Engineer: The target is a BolA family transcriptional regulator from an unclassified Leptospira, possibly just one domain of it. The site is a mostly helical surface mixing charged, polar and hydrophobic side chains, and the binder is an antibody Fv.

Target sequence: MRTTRIKNLLTDNFSPSKMEIIDFTNEHRGHSGQDGSDETHIRLHIGGEVFEDLTLLESHRRIQDCLKAEFASGLHALEIHILK

Starting antibody: VH: EVQLVESGGGLVQPGRSLKLSCLASGSTFSSYLMKWIRQAPGKGLEWVASITRSGSVIYYADTVKGRFTISRDNARNTLYLQMTSLRSEDTALYYCAADKYSKSGGLREFWGPGTVVTVSS VL: EIVLTQSPTTMAASPGEKVTLNCLASSSISFITWYQQKSGASPKLWIYGVSTLASGVPNRFSGSGSGTSYSLAISSMEAEDVATYYCLHELNPLKFTFGAGTKLELK

Modelled complex:
Amino acid sequence: MRTTRIKNLLTDNFSPSKMEIIDFTNEHRGHSGQDGSDETHIRLHIGGEVFEDLTLLESHRRIQDCLKAEFASGLHALEIHILK
Amino acid sequence: EVQLVESGGGLVQPGRSLKLSCLASGSTFSSYLMKWIRQAPGKGLEWVASITRSGSVIYYADTVKGRFTISRDNARNTLYLQMTSLRSEDTALYYCAADKYSKSGGLREFWGPGTVVTVSS
Amino acid sequence: EIVLTQSPTTMAASPGEKVTLNCLASSSISFITWYQQKSGASPKLWIYGVSTLASGVPNRFSGSGSGTSYSLAISSMEAEDVATYYCLHELNPLKFTFGAGTKLELK
């Protein structure tokens, strides 16, 4: 599952103290002929000491780098919310 | 602004243990992210371990994971590296480094002069 | 995971020459940091965030790149620039991968 892979990657690379991963792909499946791709739209809430010195832009870029293989394999949208 | 001095290096046999210290002065130690980096004779830089300001998050290089333990004592302004099961490939000059990011000054990083660890039979 | 390949391994340049040192990442990344290390000294943070010069670094230095290909450039070589330069990748401020370094010498 993509959400399990994302959870493991973010845990390994950021050691978050708070994290919630929400698959909201069904909000974007309102058409016939869907190709059967799953977990294409992910909402992430994440926080921890690693993020305290990073700007919002830096945090987003580092998370995107961490998940680049998921974007290459079908992740279409990632919403990132950095928790305090 | 922070000054760092490593100590505790020496000559040890393979399989033995050694504890390195890094004493900080001249600034508030608890405001820095801390790292150990090593450099084998005539070789490049290799990251060893890192620890957050509070000590709550720790990372190790794969080459030392399970053998080395990084820790800090913010009350004593000291960073530690406990090394066990030492191997000849751990022979290096060991540096501690301190990082601080400020909004106005960007990333600032300070290094000690290093302490030598030699692992030889 | 990420392997950084620096080229050339050794380079010589005359005073006033333009110098370019290369760092190739094994896959696409967004952040590269560069260090300068002179013989017998501790490394110094030189360039971070791809292109931001650390405090005290002369303006003749620049950093650039994207994707897998990154470089450090010196617009006009000076004798004080003789050093080994390391690139490194950091996914977060606590986890690093160094390149093997490029030794820059005076011709």
């Amino acid at each position: 599952m993509r959400t399990t892979r994302i959870k493991n990657l973010l845990t390994d690379n950021f050691s978050p103290s708070k994290m919630e991963i929400i698959d909201f792909t069904n909000e974007h499946r309102g058409h016939s002929g869907q190709d059967g791709s799953d977990e294409t739209h992910i909402r992430l809430h994440i926080g921890g000491e690693v993020f305290e010195d990073l700007t919002l832009l830096e945090s987003h870029r580092r998370i995107q780098d961490c998940l680049k293989a998921e974007f290459a394999s079908g992740l279409h949208a990632l919403e990132i919310h950095i928790l305090k | 602004e922070v000054q760092l001095v490593e100590s505790g290096g020496g000559l040890v046999q393979p399989g033995r243990s050694l504890k390195l210290s890094c004493l900080a002065s001249g600034s508030t130690f608890s405001s820095y992210l801390m790292k150990w980096i090593r450099q084998a004779p005539g070789k490049g830089l290799e990251w060893v371990a890192s620890i957050t300001r509070s000590g709550s998050v720790i990372y190790y290089a794969d080459t030392v994971k399970g053998r080395f333990t990084i820790s800090r004592d913010n009350a004593r302004n000291t960073l530690y590296l406990q090394m066990t099961s030492l191997r000849s490939e751990d022979t290096a000059l060991y540096y501690c480094a301190a990082d601080k990011y400020s909004k106005s000054g960007g990333l600032r990083e300070f290094w000690g002069p290093g302490t030598v660890v030699t692992v030889s039979s | 995971e990420i392997v950084l390949t620096q080229s050339p391994t050794t380079m010589a340049a005359s005073p006033g020459e333009k110098v370019t040192l290369n760092c190739l990442a094994s896959s696409s990344i967004s952040f590269i940091t560069w260090y300068q290390q002179k013989s017998g000294a501790s490394p110094k943070l030189w360039i971070y965030g791809v292109s931001t010069l650390a405090s005290g670094v002369p303006n003749r230095f620049s950093g650039s790149g994207s994707g897998t290909s990154y470089s450090l450039a010196i617009s006009s070589m000076e004798a004080e620039d003789v050093a080994t330069y390391y690139c490194l990748h950091e996914l977060n401020p606590l986890k690093f991968t160094f390149g093997a370094g490029t030794k820059l010498e005076l011709k």

How do they fit together?

Analyst: All the structures and binding effects here are computed, and none is measured. Antibody residues carry HC or LC for heavy or light chain, numbered sequentially along each, while unprefixed residues are the target's. HC CDR2 surrounds E49 and reaches N13, F14 and S15. LC CDR1 lies along the helix from E58 to K68, and LC CDR3 meets N13, R62 and the hydrophobic F14, V50 and L54.

Engineer: What does HC S56→T do?

Analyst: Predicted affinity stays about level. Threonine keeps the hydroxyl and its hydrogen bond to E49, and the extra methyl appears to add nothing. The starting antibody remains the parent sequence, the best design so far, on which the next mutant is built.

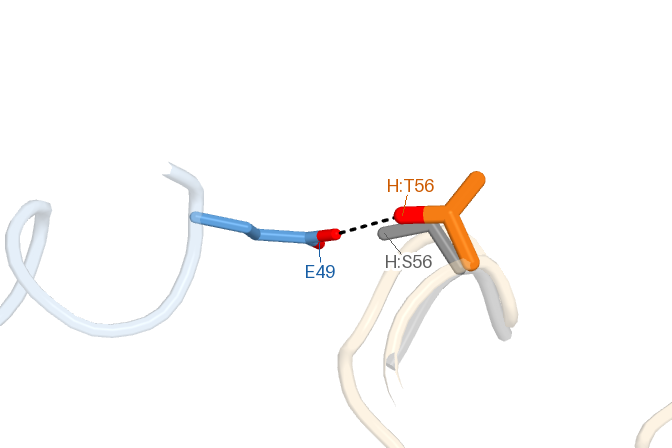
HC S56→T beside E49, with the old side chain gray, the new one orange and target residues blue. The close-ups each come from a single predicted structure, whose polar contacts are dashed; the text goes by what most predictions agree on, which may be fewer bonds.

Engineer: How about HC Y59→R with LC N92→L?

Analyst: Predicted affinity decreases. HC Y59 hydrogen-bonds to S15 and the backbone from N13 to S15, while LC N92 bonds to the N13 backbone and rests against F14 and V50. The mutant cannot be placed reliably on the target, so its contacts are unknown. Either substitution could be responsible, and neither is kept.

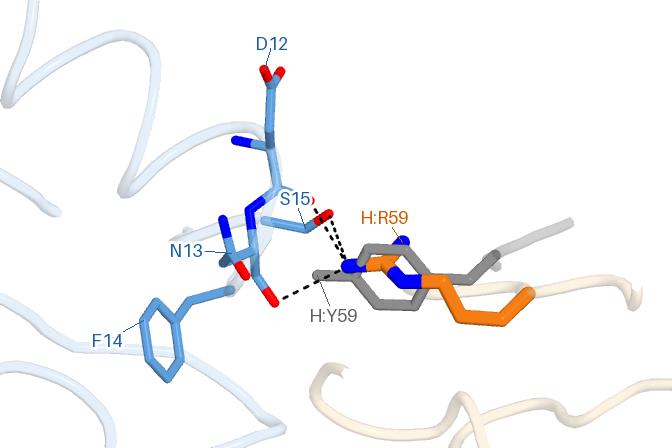
HC Y59→R with target residues D12, N13, F14 and S15.

Engineer: And LC S30→N?

Analyst: It lowers predicted affinity, so serine stays. LC S30 hydrogen-bonds to D65 through both backbone and side chain. The longer asparagine may not suit that close arrangement, though the mutant's pose is too uncertain to show it.

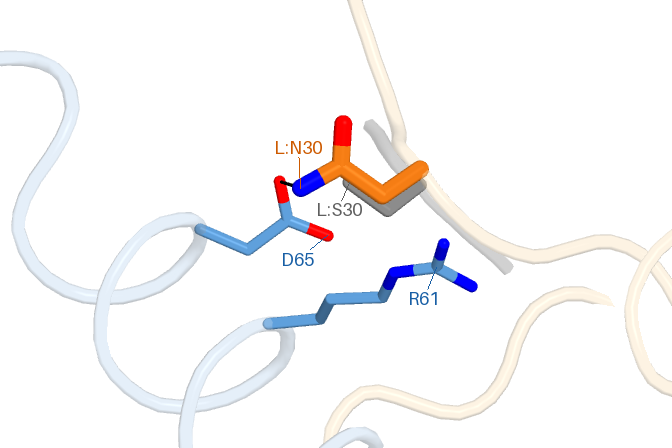
LC S30→N with target residues R61 and D65.

Engineer: What happens with HC Y101→R, in CDR3?

Analyst: Predicted affinity increases. Tyrosine only grazes D53, T55 and E58, whereas arginine forms a salt bridge with E58 and a hydrogen bond to the D53 backbone. HC L33 also settles against D53. A long, positive side chain seems to suit this acidic patch enough to outweigh the nearby positive R62, two lost hydrogen bonds from HC Y59, and the lost contact of LC L91 with D65. This mutant becomes the parent sequence.

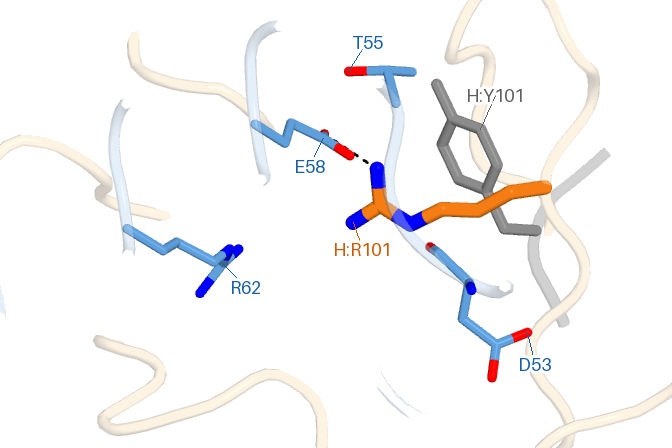
HC Y101→R among target residues D53, T55, E58 and R62.

Engineer: What about HC S54→G together with LC S30→V?

Analyst: There is a large decrease in predicted affinity, and both are discarded. Each removes a hydroxyl that bonds to a carboxylate, E49 for HC S54 and D65 for LC S30. Those losses are a plausible cause, but no dependable pose emerges, and the two effects cannot be separated.

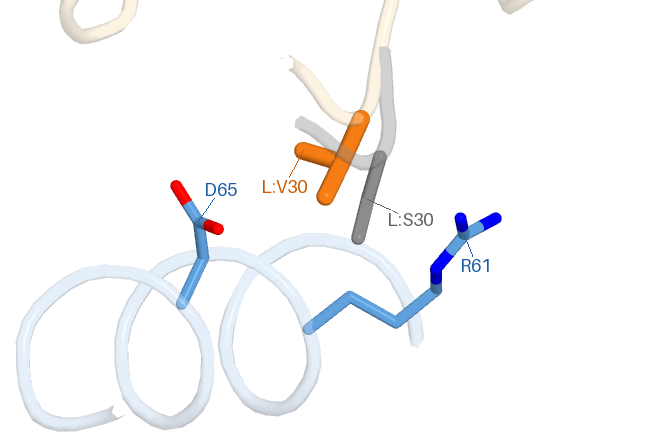
LC S30→V with target residues R61 and D65.

Engineer: How does HC L33→K with LC N92→L fare?

Analyst: Predicted affinity decreases. The lysine turns packing against D53 into a salt bridge, but the leucine merely rests on N13, where asparagine bonds to the backbone. HC Y59 trades a bond to S15 for one to the N13 backbone, and packing is lost between LC E90 and R62 and between LC P93 and L54. The new charge pair apparently fails to cover these losses, so the parent sequence stands.

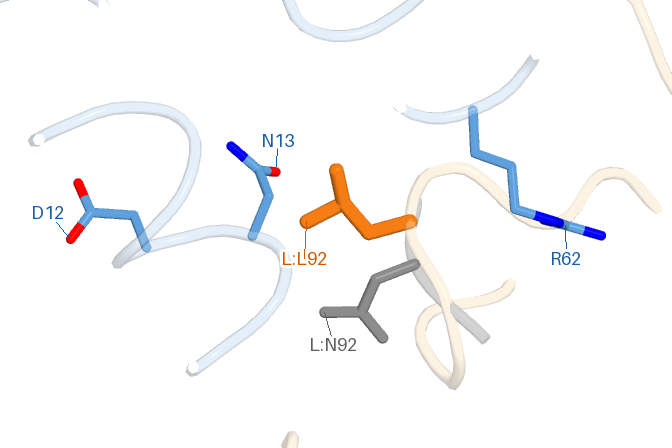
LC N92→L near target residues D12, N13 and R62.

Engineer: And LC P93→A?

Analyst: That brings a decrease in predicted affinity. The proline ring lies against V50 and L54, which alanine hardly reaches. HC L33 and LC E90 also lose packing, although HC Y59 gains backbone bonds. Proline probably supplies both hydrophobic contact and loop shape, and it stays.

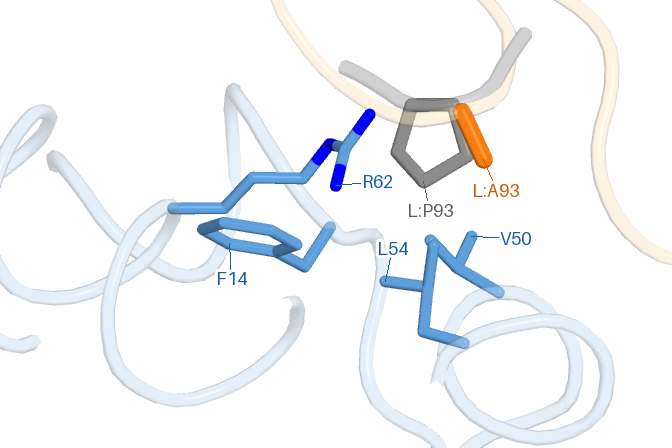
LC P93→A with target residues F14, V50, L54 and R62.

Engineer: What comes of HC S104→N?

Analyst: Predicted affinity is essentially unchanged. Serine only brushes T55, and asparagine finds no lasting partner. A few contacts appear elsewhere, including LC S27 with K68, but the substitution is not carried forward.

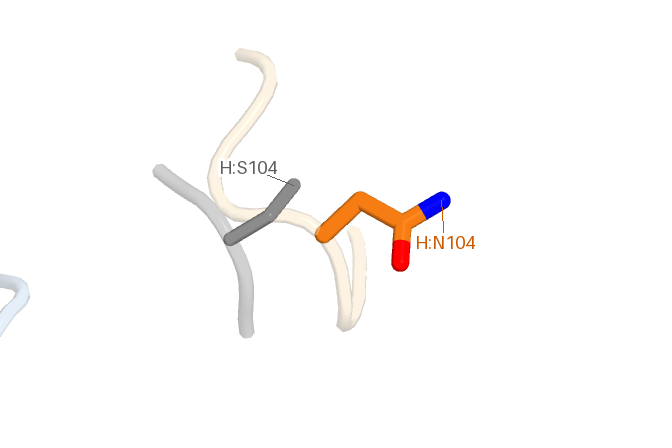
HC S104→N, with no target residue close enough to draw.

Engineer: And HC S104→A?

Analyst: Again predicted affinity holds steady. Alanine makes no persistent contact, and added bonds from HC Y59 to the target backbone bring no evident benefit. Both mutants suggest that HC S104 is peripheral, and it remains in place.

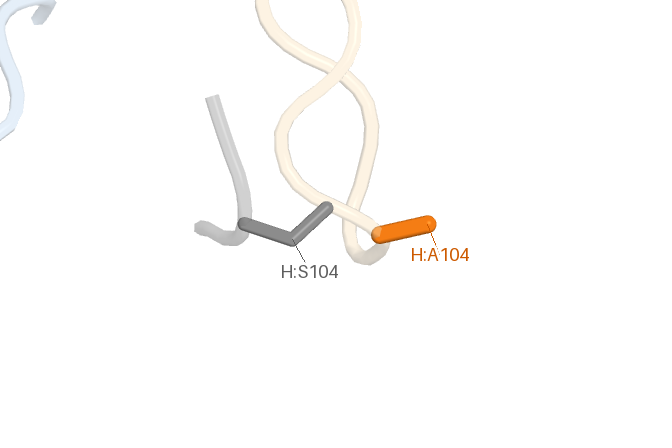
HC S104→A, with the old binder laid onto the new pose and no target residue near enough to show.

Engineer: What does HC K103→H give?

Analyst: About the same predicted affinity. Lysine skims T55 without a salt bridge, and histidine has no stable contact, so there seems little to lose. The parent sequence is unchanged.

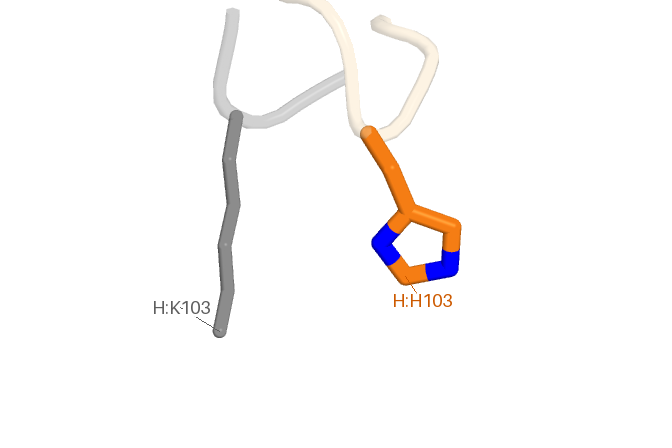
HC K103→H, with the old binder overlaid on the new pose and no target residue within drawing range.

Engineer: How about HC D99→H with LC E90→D?

Analyst: Predicted affinity increases, and both join the parent sequence. The shorter LC D90 keeps the salt bridge to R62, and its backbone now hydrogen-bonds to that residue. Elsewhere, LC K95 bonds to the D12 backbone, HC Y59 bonds to the S15 backbone and HC R101 meets T55, while LC P93 leaves V50. Neither HC D99 nor HC H99 steadily touches the target, so any effect there is probably indirect. The credit belongs to the pair.

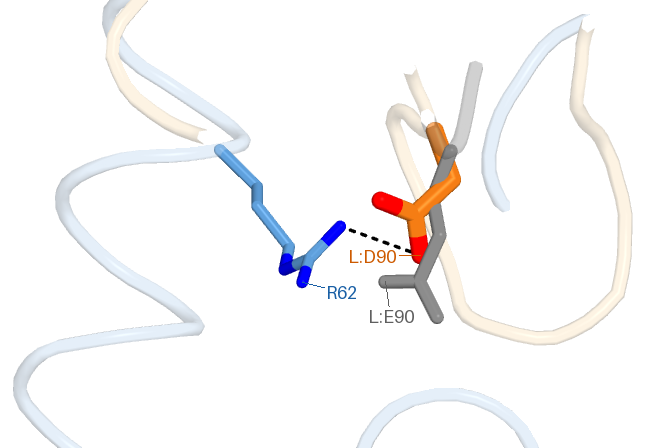
LC E90→D beside target residue R62.

Engineer: What about LC L91→F?

Analyst: Predicted affinity hardly moves. Leucine sits against N13, with its backbone bonded to R62, while phenylalanine makes only glancing contact with N13, F14 and R62. New packing of LC P93 against D53 may compensate. The substitution is not adopted.

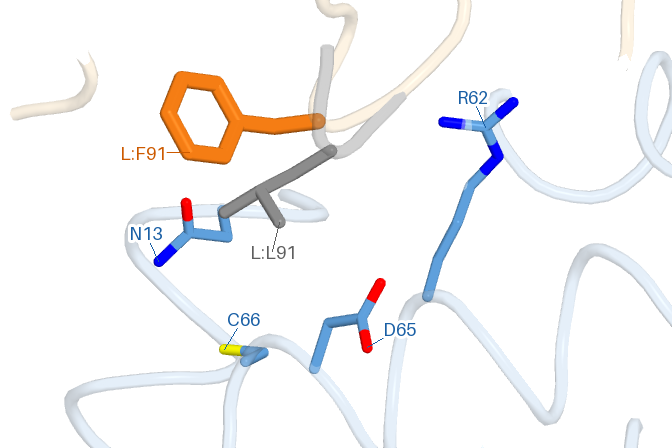
LC L91→F with target residues N13, R62, D65 and C66.

Engineer: And LC N92→H?

Analyst: Predicted affinity decreases, so asparagine stays. Histidine preserves the bond to the N13 backbone and the contacts with F14 and V50, so its own interactions don't explain the result. Neighbouring LC P93 loses L54, which hints that the larger ring shifts the loop.

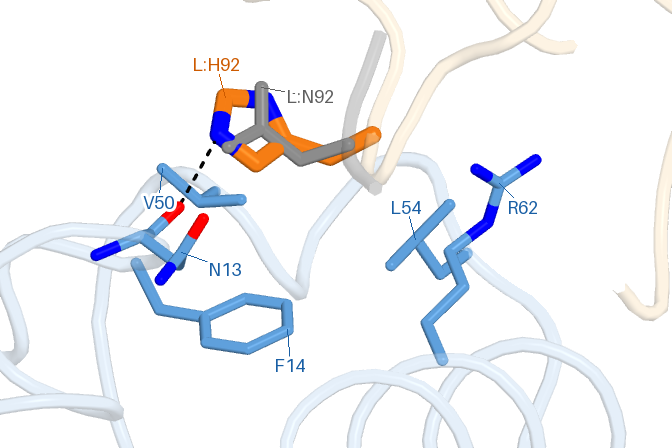
LC N92→H among target residues N13, F14, V50, L54 and R62.

Engineer: What happens with HC R53→Y plus HC S54→K?

Analyst: The pair decreases predicted affinity and is dropped. Tyrosine leans on E49 but gives up arginine's salt bridge to D53 and its backbone bond to E49. Lysine keeps its own backbone bond to E49, but only packing replaces serine's side-chain bond. LC K95 also loses D12. Moving the positive charge one position along does not appear to replace the original pairing.

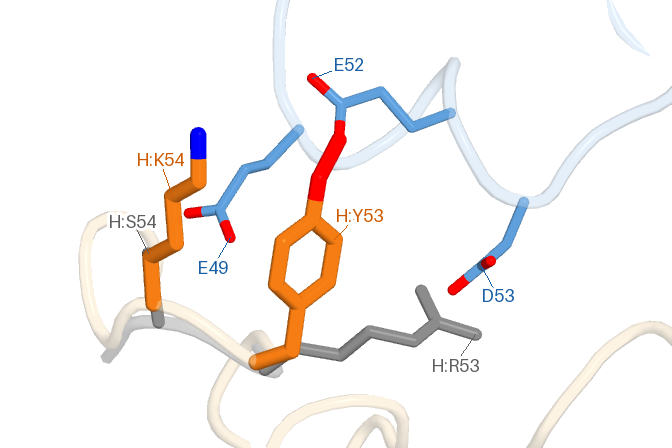
HC R53→Y and HC S54→K with target residues E49, E52 and D53.

Engineer: How does HC S56→G with HC L107→P do?

Analyst: It leaves predicted affinity much as it is. Glycine gives up the hydrogen bond to E49, neither HC L107 nor HC P107 has a steady target contact, and LC L91 gains packing against F14. That bond to E49 looks dispensable, unless the other changes mask its loss. Neither substitution is kept.

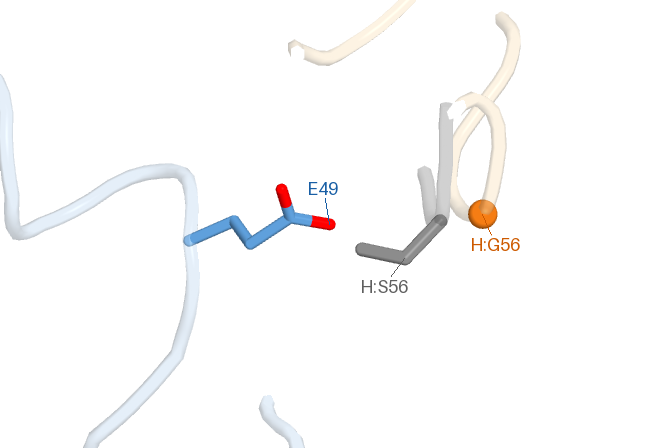
HC S56→G beside target residue E49.

Engineer: And LC L91→V?

Analyst: Predicted affinity increases, and valine enters the parent sequence. Like leucine, it packs against N13 and bonds to R62 through its backbone, so the contacts offer no explanation. A compact, beta-branched side chain might steady the loop, but that is conjecture.

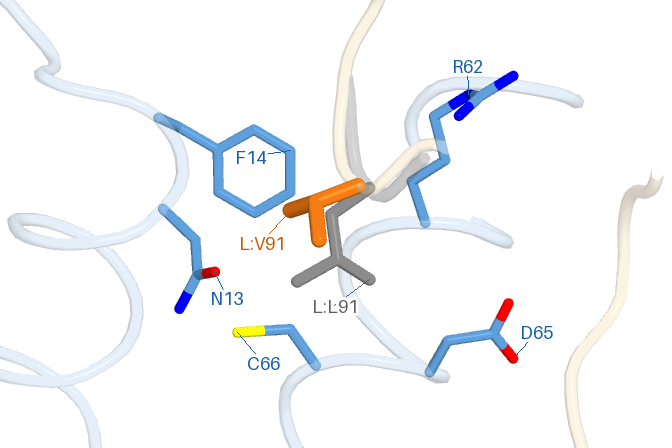
LC L91→V with target residues N13, F14, R62, D65 and C66.

Engineer: What about HC T52→G with HC Y59→F?

Analyst: This mutant shows an increase in predicted affinity and becomes the parent sequence. Phenylalanine lacks tyrosine's hydrogen bond to S15 and instead lies against N13, F14 and S15. Glycine gives up threonine's bond and packing with E49, and HC S54 and HC S56 lose their bonds to it too. Meanwhile LC V91 gains F14, LC L94 gains V50 and LC K95 bonds to N13. Better packing around F14 and V50 may outweigh the exposed hydrogen bonds, for which water competes, though neither substitution is tested alone.

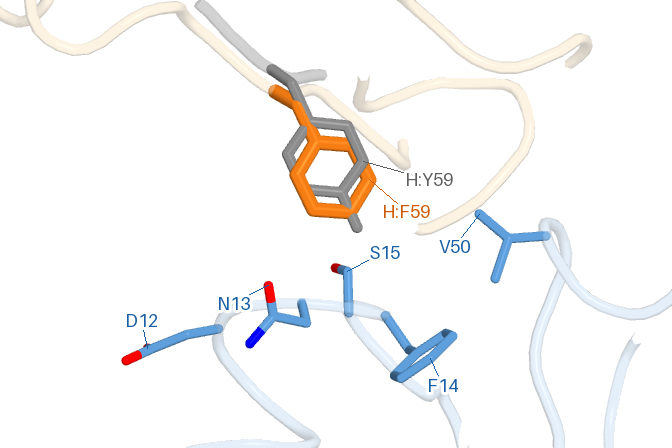
HC Y59→F with target residues D12, N13, F14, S15 and V50.

Engineer: What does HC S56→P do?

Analyst: Predicted affinity is about the same, so the parent sequence stands. By now serine scarcely reaches E49, and proline has no regular target contact. HC R53 gains a salt bridge to E49 without a clear benefit.

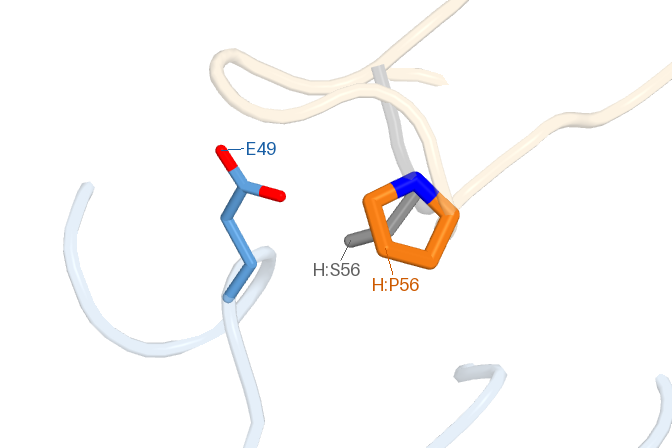
HC S56→P near target residue E49.

Engineer: Which design is best overall?

Analyst: The one carrying HC T52→G, HC Y59→F, HC D99→H, HC Y101→R, LC E90→D and LC L91→V. Its predicted affinity is far higher than the starting antibody's, and its interface is modelled with confidence.

Final antibody: VH: EVQLVESGGGLVQPGRSLKLSCLASGSTFSSYLMKWIRQAPGKGLEWVASIGRSGSVIFYADTVKGRFTISRDNARNTLYLQMTSLRSEDTALYYCAAHKRSKSGGLREFWGPGTVVTVSS VL: EIVLTQSPTTMAASPGEKVTLNCLASSSISFITWYQQKSGASPKLWIYGVSTLASGVPNRFSGSGSGTSYSLAISSMEAEDVATYYCLHDVNPLKFTFGAGTKLELK

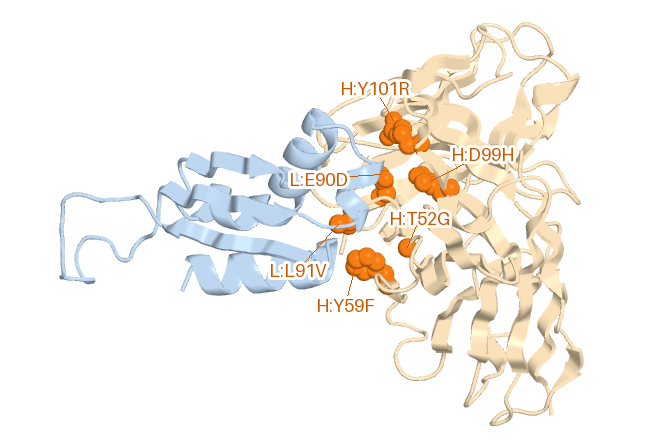
The whole final complex, with the target pale blue, the binder pale orange and side chains that differ from the start as orange spheres.

Engineer: So what does this target want from a binder?

Analyst: The predictions favor well-placed opposite charges: HC R53 against D53, HC R101 against E58, and an acid against R62, with LC D90 preferred in the company of HC H99. Along that helix, they favor the small hydroxyl of LC S30 at D65. The aromatic LC F31 covers E58, R61 and R62, and LC S27 and LC S28 bond to K68, though these three are never varied.

Around N13, F14, V50 and L54, they favor close nonpolar packing from HC F59, paired with HC G52, and from LC V91, LC P93 and the untested LC L94. The compact amide of LC N92 adds a bond to the N13 backbone.

They argue against enlarging LC S30 or LC N92, trimming LC P93 to alanine, or replacing HC R53 and HC S54 with tyrosine and lysine. The substitutions at HC S56, HC K103 and HC S104 make little difference, and the hydrogen bonds around E49 appear expendable when packing improves elsewhere.